# Reading a nanobody's interface with a yippee-like protein

The starting design is a 125-residue nanobody that lays all three CDR loops against a yippee-like protein from flowering plants (Mesangiospermae).

Target: MLRCTMILFLKLFRHGRAFLFSHAMNITVGPKEDRHLMTGLHTVADVHCVDCREVLGWKYERAYEASQKYKEGKFILEKSKIVRDNW

Starting nanobody: QVQLQESGGGLVQAGGSLRLSCAASGHTSSIIDMGWFRQAPGKEREFVGAINLLDDKTSYADSVKDRFTISRDNAKNTVYLEMNNLKPEDTAVYYCAAETFGPRRPGEPMSKTYWGQGTQVTVSS

Predicted structure:
């Protein structure tokens, strides 16, 4: 299985199987939907690879709790589905 | 898949302190947030606080801000709730919760919340 290649300008954090990124390339953002996450209501959108169309994670479109607004505009992506080019 | 075990609950006098622990086991690499909720008799479960395991950012409900602190031990997959200046209104069953990030299945959201069994905290006046 080929993994999607992404050009990432800024990796903010990594824990376990997930990366949090401020920017992501070679992705498409799906429809917005509301989700009740453990930390409150968010509007998110699934993020897909432009090449293989596999779901990679989601984008935080909006956070309704003030403490969570720092996530807005950021991407949480699954580590196993992305590769880093050596550049 | 993820199991959560709380410990550290008990009886404490008003003004006192207590530290709760939550140990995670199972597929812990999929956890992205851990936190605490509480439920008093006759009330709905309410958010107490959480820590984002990606960046260690913490958040708290207004009612416990300044009195409660969440921290973690990465080596042990354990999150703590340090409760200071306890009040009778803090009396509740405290639940640990974890939110995971993982493969999407039909009919399931990409994230899932797991809950512990709860530990009783009783604050006497």
């Amino acid at each position: 299985m080929l993994r999607c290649t992404m050009i990432l300008f800024l990796k903010l954090f990594r824990h376990g199987r997930a990366f949090l990124f401020s920017h992501a390339m070679n992705i498409t953002v799906g429809p917005k939907e509301d989700r009740h996450l453990m930390t409150g209501l968010h509007t998110v959108a699934d993020v897909h690879c432009v090449d293989c169309r596999e779901v990679l994670g989601w984008k935080y479109e909006r956070a309704y709790e003030a403490s969570q607004k720092y996530k807005e505009g950021k991407f949480i992506l699954e580590k196993s589905k992305i590769v880093r080019d050596n550049w | 898949q993820v199991q959560l075990q709380e410990s550290g609950g008990g009886l404490v006098q008003a003004g006192g302190s207590l530290r709760l622990s939550c140990a995670a086991s199972g597929h812990t690499s999929s956890i992205i947030d851990m936190g605490w909720f509480r439920q008093a008799p006759g009330k709905e479960r309410e958010f107490v606080g959480a820590i984002n395991l990606l960046d260690d950012k913490t958040s708290y409900a207004d009612s416990v801000k300044d009195r409660f602190t969440i921290s973690r031990d990465n080596a042990k997959n354990t999150v703590y709730l340090e409760m200071n200046n306890l009040k009778p209104e803090d009396t509740a069953v405290y639940y640990c919760a974890a939110e995971t990030f993982g493969p999407r299945r039909p009919g399931e959201p990409m994230s899932k919340t797991y809950w512990g069994q709860g530990t009783q905290v009783t604050v006497s006046s």

Numbering runs sequentially along each chain, with no antibody scheme, and substitutions always belong to the binder. Every structure here, and every effect on binding, is a computer prediction rather than a measurement.

Binder Phe101 in CDR3 and Ile32 in CDR1 rest on the target's strands around Trp58 and Ile76. Binder Glu99 meets the target's Leu37–Met38 loop, CDR2 reaches helical target Tyr70, and binder Ser29 pairs its backbone with target Arg17.

## Trial 1: A50D and E99D

Ala50 in CDR2 only grazes target Met38 and Thr39. Glu99 packs against target Leu37 and Met38 and hydrogen-bonds to the Met38 backbone.

Predicted affinity decreases. Asp99 keeps those contacts and Asp50 also brushes target Gln68, while binder Arg104 loses a salt bridge to target Asp46. Placing a charge beside Met38 may be costly, but the cause is unclear.

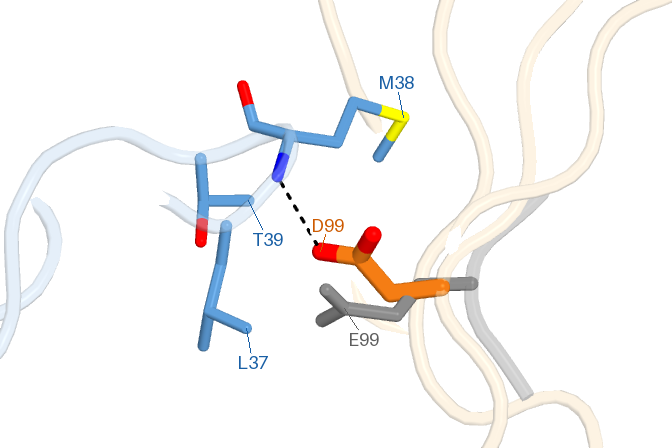
E99D beside target Leu37, Met38 and Thr39, with the old side chain gray, the new one orange and target residues blue. Each close-up shows one of several predicted models, with close polar atoms joined by dashes; the description keeps to bonds found in a majority of the models.

## Trial 2: I32M and F101L

Ile32 touches target Trp58 and Ile76. Phe101 spreads across both, plus target Ala18, Gly57, Leu77 and Glu78.

Predicted affinity is essentially unchanged, so the starting design stays. Met32 keeps the same partners, while Leu101 covers only target Arg17, Ala18 and Trp58. New contacts elsewhere, including a salt bridge from binder Asp33 to target Lys71, may offset the smaller footprint.

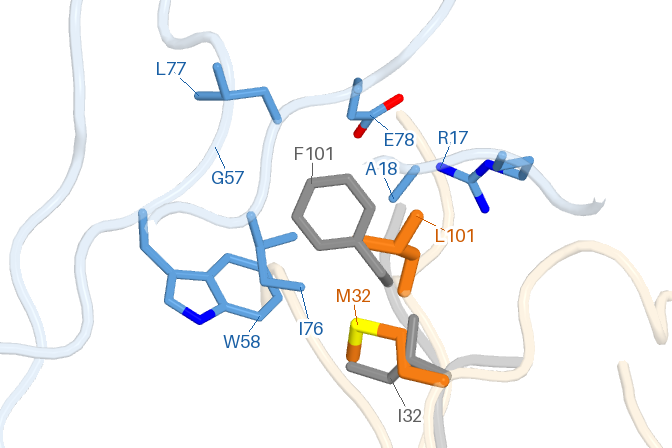
F101L and I32M near target Ala18, Trp58 and Ile76.

## Trial 3: S59L and S111Y

Ser59 in CDR2 lightly touches target Ser67 and Gln68, and Ser111 in CDR3 lies against target Trp58.

By the model, this variant is less likely to bind. Leu59 reaches target Thr39 and Glu65, and Tyr111 leaves Trp58 for target Arg35 and Leu37. Perhaps neither larger side chain fits where its serine sat.

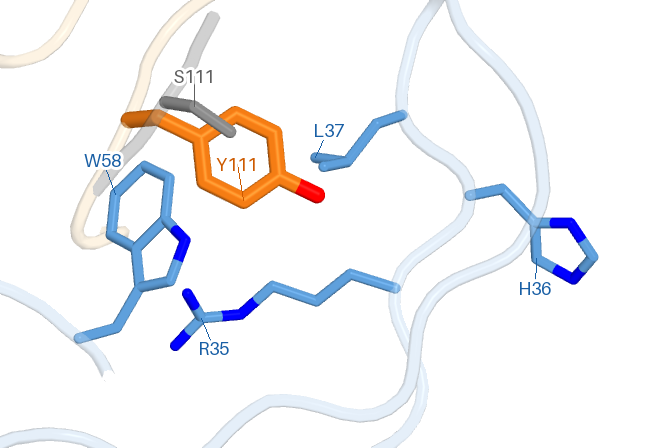
S111Y among target Arg35, Leu37 and Trp58.

## Trial 4: S29A and A97Y

Ser29 packs against target Arg17 and shares a backbone hydrogen bond with it. Ala97 in CDR3 touches target Met38.

Predicted affinity decreases sharply, and the model cannot place the binder reliably. Alanine can still make a backbone bond, so tyrosine crowding Met38 is the likelier problem, though the two are not tested separately.

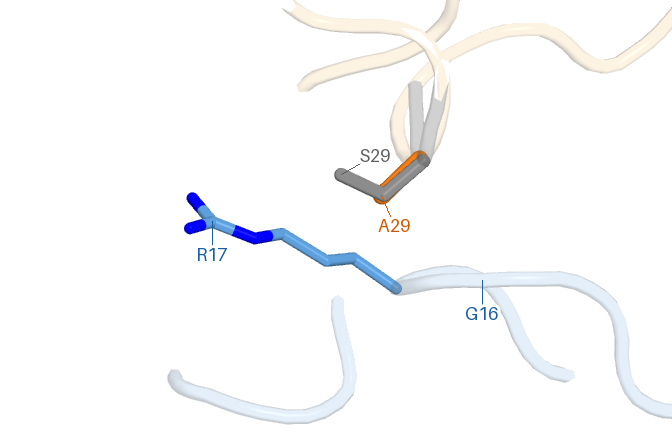
S29A beside target Gly16 and Arg17.

## Trial 5: K57L and E99I

Lys57 in CDR2 leans on target Tyr70, while Glu99 holds the target's Leu37–Met38 loop.

The model finds this pair much less likely to bind and offers no dependable pose. Isoleucine has no side-chain group able to hydrogen-bond to the Met38 backbone, which plausibly matters, but Leu57 may contribute.

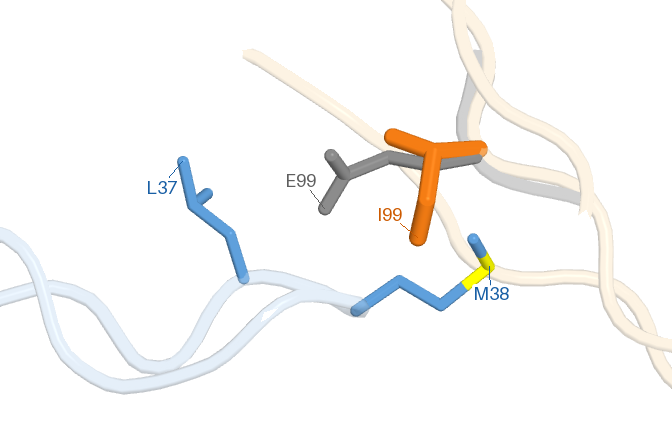
E99I overlaid on the earlier pose, beside target Leu37 and Met38.

## Trial 6: K57T and M110Q

Lys57 rests on target Tyr70, and Met110 in CDR3 packs against target Val55 and Trp58.

Predicted affinity increases, and this becomes the running best. Thr57 keeps Tyr70, Gln110 keeps Trp58 but lets go of Val55, and binder Asp33 gains a salt bridge to target Lys71. Removing a positive charge near Lys71 may help, as may a polar side chain near target Asp46.

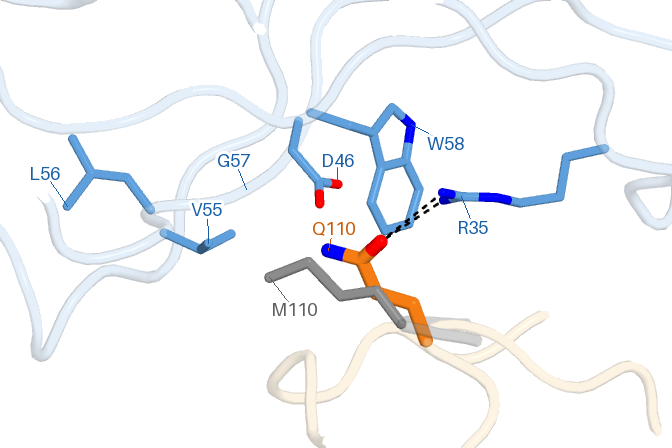
M110Q near target Asp46, Val55 and Trp58.

## Trial 7: S29N and R104S

Ser29 makes its backbone bond to target Arg17. In the running best, Arg104 in CDR3 forms salt bridges with target Glu33 and Asp46 and touches target Val55, but it also sits near positively charged target Arg35.

The variant is more likely to bind, by the model, and both substitutions carry forward. Asn29 preserves the backbone bond. Ser104 touches Val55, and its backbone hydrogen-bonds to target Lys81. Relieving repulsion from Arg35 may be worth more than the salt bridges given up.

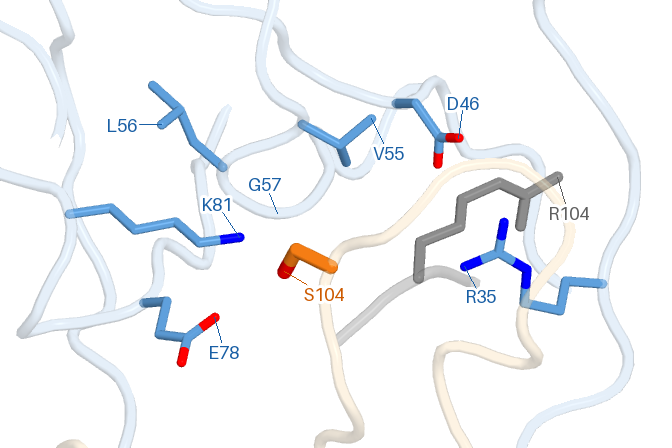
R104S near target Arg35, Asp46, Val55 and Lys81.

## Trial 8: S30N and A50L

Ser30 in CDR1 just reaches target Arg17, and Ala50 skims target Met38 and Thr39.

A large decrease in predicted affinity follows, with no trustworthy pose. Since Ala50 is also enlarged in trial 1, space there may be tight, although Asn30 could be responsible.

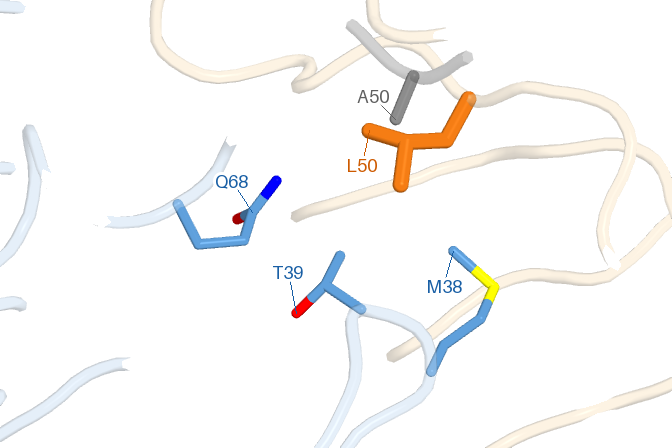
A50L beside target Met38, Thr39 and Gln68.

## Trial 9: N52T and T57I

Both CDR2 residues meet target Tyr70, Asn52 through a hydrogen bond and Thr57 through packing.

By the model, binding becomes far less likely. Ile57 still packs on the tyrosine, but Thr52 only brushes target Gln68, Tyr70 and Lys71. The shorter, branched threonine probably cannot reproduce asparagine's hydrogen-bond geometry.

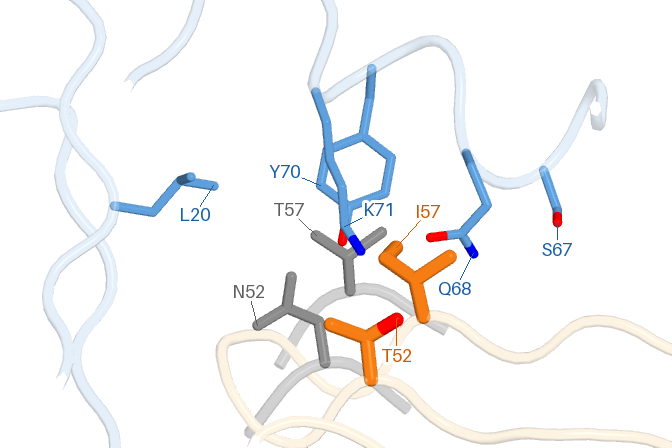
N52T and T57I around target Gln68, Tyr70 and Lys71.

## Trial 10: D56Q and F101L

Asp56 in CDR2 forms a salt bridge with target Arg14, and Phe101 covers the strand surface around target Trp58 and Ile76.

Predicted affinity decreases. Gln56 finds no stable partner, and Leu101 touches only target Arg17 and Trp58. Leucine is tolerated in trial 2, so the lost charge pair is a reasonable suspect, though the backgrounds differ.

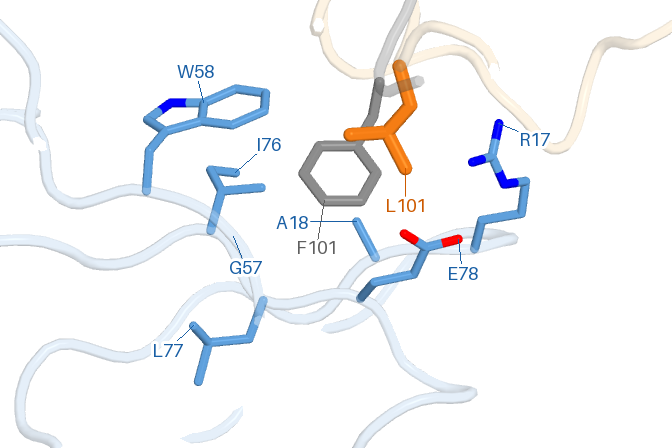
F101L near target Arg17, Trp58 and Ile76.

## Trial 11: I32V and D33S

In CDR1, Ile32 packs against target Trp58 and Ile76, while Asp33 pairs with target Lys71.

This variant is much less likely to bind, by the model, and its placement is uncertain. Valine offers less nonpolar surface and serine has no charge, so neighboring holds on the target may weaken together.

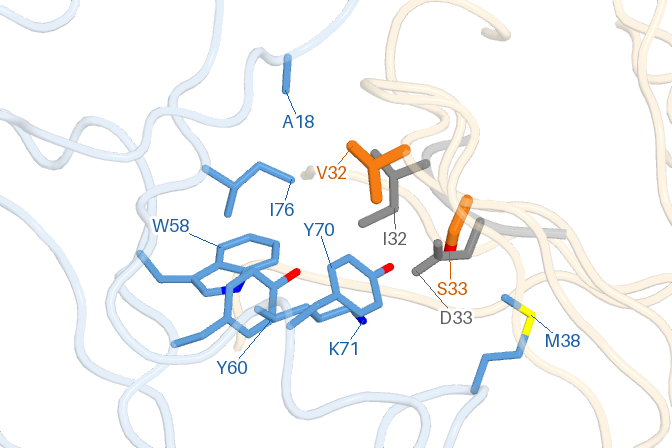
I32V and D33S near target Trp58, Lys71 and Ile76.

## Trial 12: S104R and Q110M

These substitutions restore the starting residues. Ser104 touches target Val55 and bonds to target Lys81 through its backbone. Gln110 packs against target Trp58 and, in the running best, hydrogen-bonds to target Asp46.

Predicted affinity decreases steeply. Arg104 pairs with target Glu78 but lands near target Arg17, another like charge. Met110 packs against target Val55, Gly57 and Trp58 without bonding to Asp46. Both repulsion and the lost hydrogen bond could explain the drop.

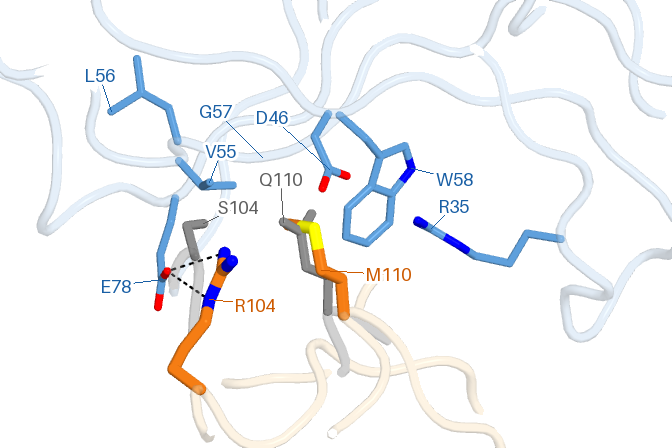
S104R and Q110M near target Asp46, Trp58 and Glu78, with the old binder overlaid on the new pose.

## Trial 13: G102S and Q110F

Gly102 in CDR3 has no consistent target contact, while Gln110 links target Asp46 and Trp58.

The model rates binding as far less likely. Ser102 grazes target Arg17, and Phe110 packs against target Arg35, Asp46, Val55 and Trp58. Despite that wider footprint, the ring may cover Asp46 without satisfying it. Losing glycine may also strain the loop.

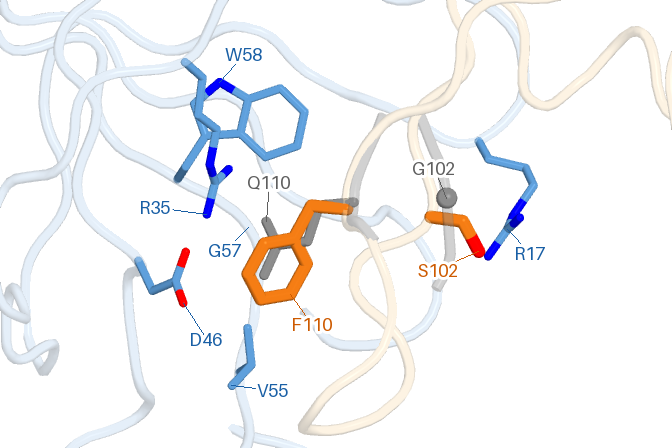
Q110F and G102S near target Arg17, Asp46 and Trp58.

## Trial 14: N29F and D33E

Asn29 holds target Arg17 through the backbone alone, and Asp33 forms the salt bridge to target Lys71.

Predicted affinity increases, giving a new running best. Phe29 keeps the backbone bond and adds packing on target Gly16 and Arg17. The longer Glu33 keeps Lys71 while touching target Met38, and binder Asp55 gains a salt bridge to target Lys74. Each substitution adds packing without sacrificing a polar interaction, which probably explains their joint benefit.

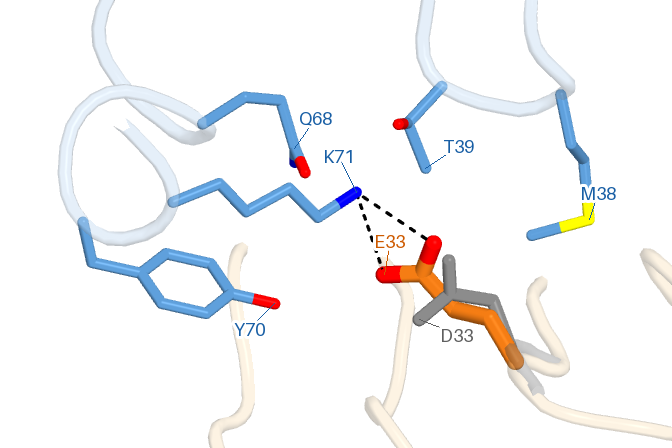
D33E near target Met38 and Lys71.

## Trial 15: D56G and S59R

Asp56 pairs with target Arg14. Ser59 now packs against target Ser67 and hydrogen-bonds to target Gln68.

Here predicted affinity decreases markedly. Gly56 makes no lasting contact, and Arg59 lies on target Ser67 and Tyr70 without the Gln68 bond. Losing an acid and adding a base probably suits this lysine- and arginine-bearing face poorly.

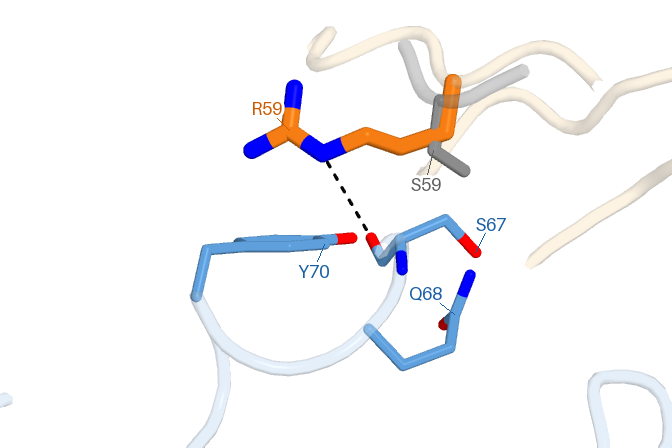
S59R beside target Ser67, Gln68 and Tyr70.

## Trial 16: L54Q and F101L

Leu54 in CDR2 packs against target Ala18, Leu20 and Ile76. Phe101 shares Ala18 and Ile76 and extends across target Trp58.

Binding is less likely, by the model. Gln54 retains only Ile76, Leu101 loses target Ala18 and Gly57, and binder Phe29 comes away from target Arg17. A polar amide is probably a poor cover for this hydrophobic patch, especially with the neighboring ring gone.

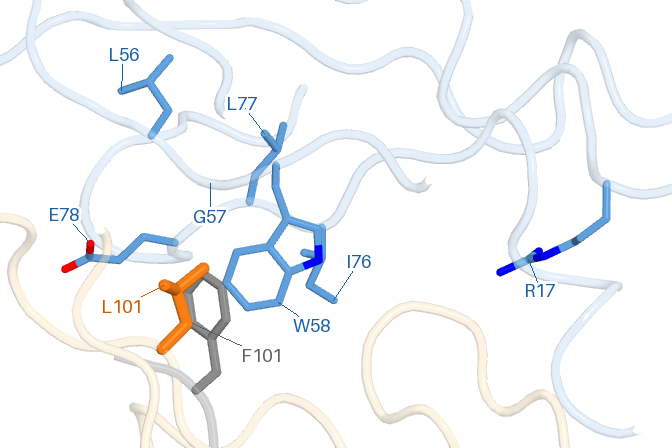
F101L near target Trp58, Ile76, Leu77 and Glu78.

## Trial 17: D56N and E99V

Asp56 supplies the charge facing target Arg14, and Glu99 supplies the hydrogen bond to the backbone of target Met38.

Predicted affinity decreases greatly, and no reliable complex emerges. Asparagine is neutral and valine's side chain cannot hydrogen-bond. The result echoes the other trials that remove either acid, without showing which loss matters more.

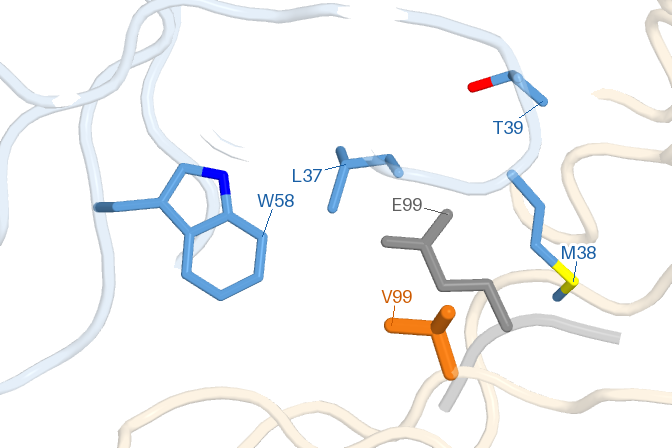
E99V near target Leu37, Met38 and Thr39.

## Trial 18: I32Q and G35A

Ile32 now touches only target Ile76, and Gly35 in CDR1 is at the edge of contact with target Met38.

By the model, binding is about as likely as before, and neither substitution is kept. Gln32 still packs on Ile76, and Ala35 rests against Met38. Position 32 apparently accepts a polar tip when the side chain still reaches Ile76.

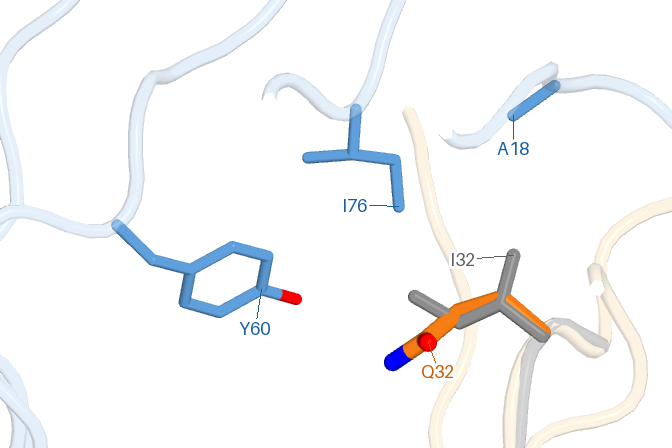
I32Q near target Ala18, Tyr60 and Ile76.

## Trial 19: E33W and F101Y

Glu33 touches target Met38 and pairs with target Lys71. Phe101 lies across the target's strands from Ala18 to Trp58 and Glu78.

The variant is far less likely to bind, by the model, which settles on no clear pose. Tryptophan removes the charge and adds considerable bulk, while tyrosine's hydroxyl may not fit the packed surface. Either could be the cause.

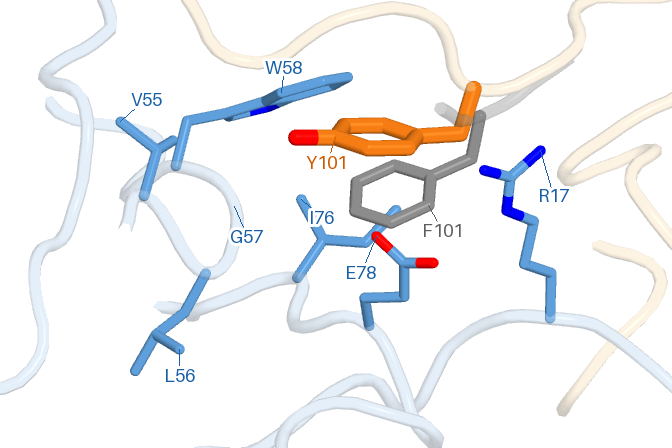
F101Y overlaid on the earlier pose, near target Gly57, Trp58 and Ile76.

## The resulting design and what this target wants

The overall best is the trial 14 design, which differs from the start by S29F, D33E, K57T, R104S and M110Q. Its predicted affinity is far higher, and the model is confident in its interface.

Final sequence: QVQLQESGGGLVQAGGSLRLSCAASGHTFSIIEMGWFRQAPGKEREFVGAINLLDDTTSYADSVKDRFTISRDNAKNTVYLEMNNLKPEDTAVYYCAAETFGPSRPGEPQSKTYWGQGTQVTVSS

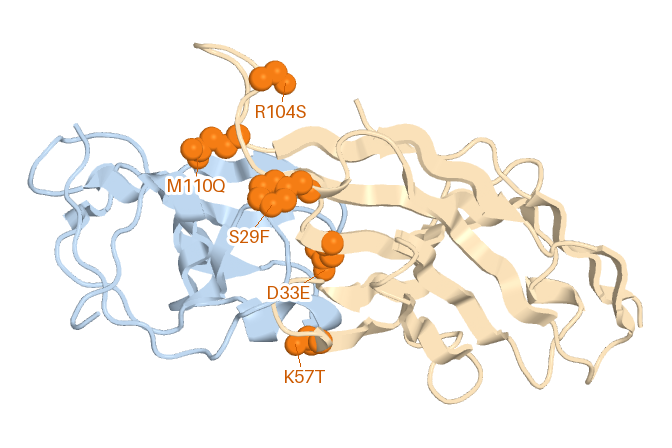
The final complex, with the target pale blue, the binder pale orange and side chains that differ from the start as orange spheres.

Substitutions come in pairs throughout, so preferences at single positions remain inferences. The predictions favor nonpolar cover for the target's strands: binder Phe101 over Trp58 and Ile76, and binder Leu54 over Ala18 and Leu20. Position 32 is more forgiving, and binder Phe29 adds packing while keeping the backbone bond to target Arg17.

Around that core, the predictions favor acids, with binder Glu33, Asp55 and Asp56 facing target Lys71, Lys74 and Arg14 respectively, and binder Glu99 bonding to the target's Met38 backbone. Neutral polar residues suit the rest: binder Asn52 and Thr57 at target Tyr70, binder Ser59 at target Gln68, and Ser104 and Gln110 in CDR3.

The model tends to disfavor removing the acids at binder positions 33, 56 and 99, placing arginine at 59 or 104, making 110 hydrophobic again, or enlarging the alanines at 50 and 97 beside target Met38.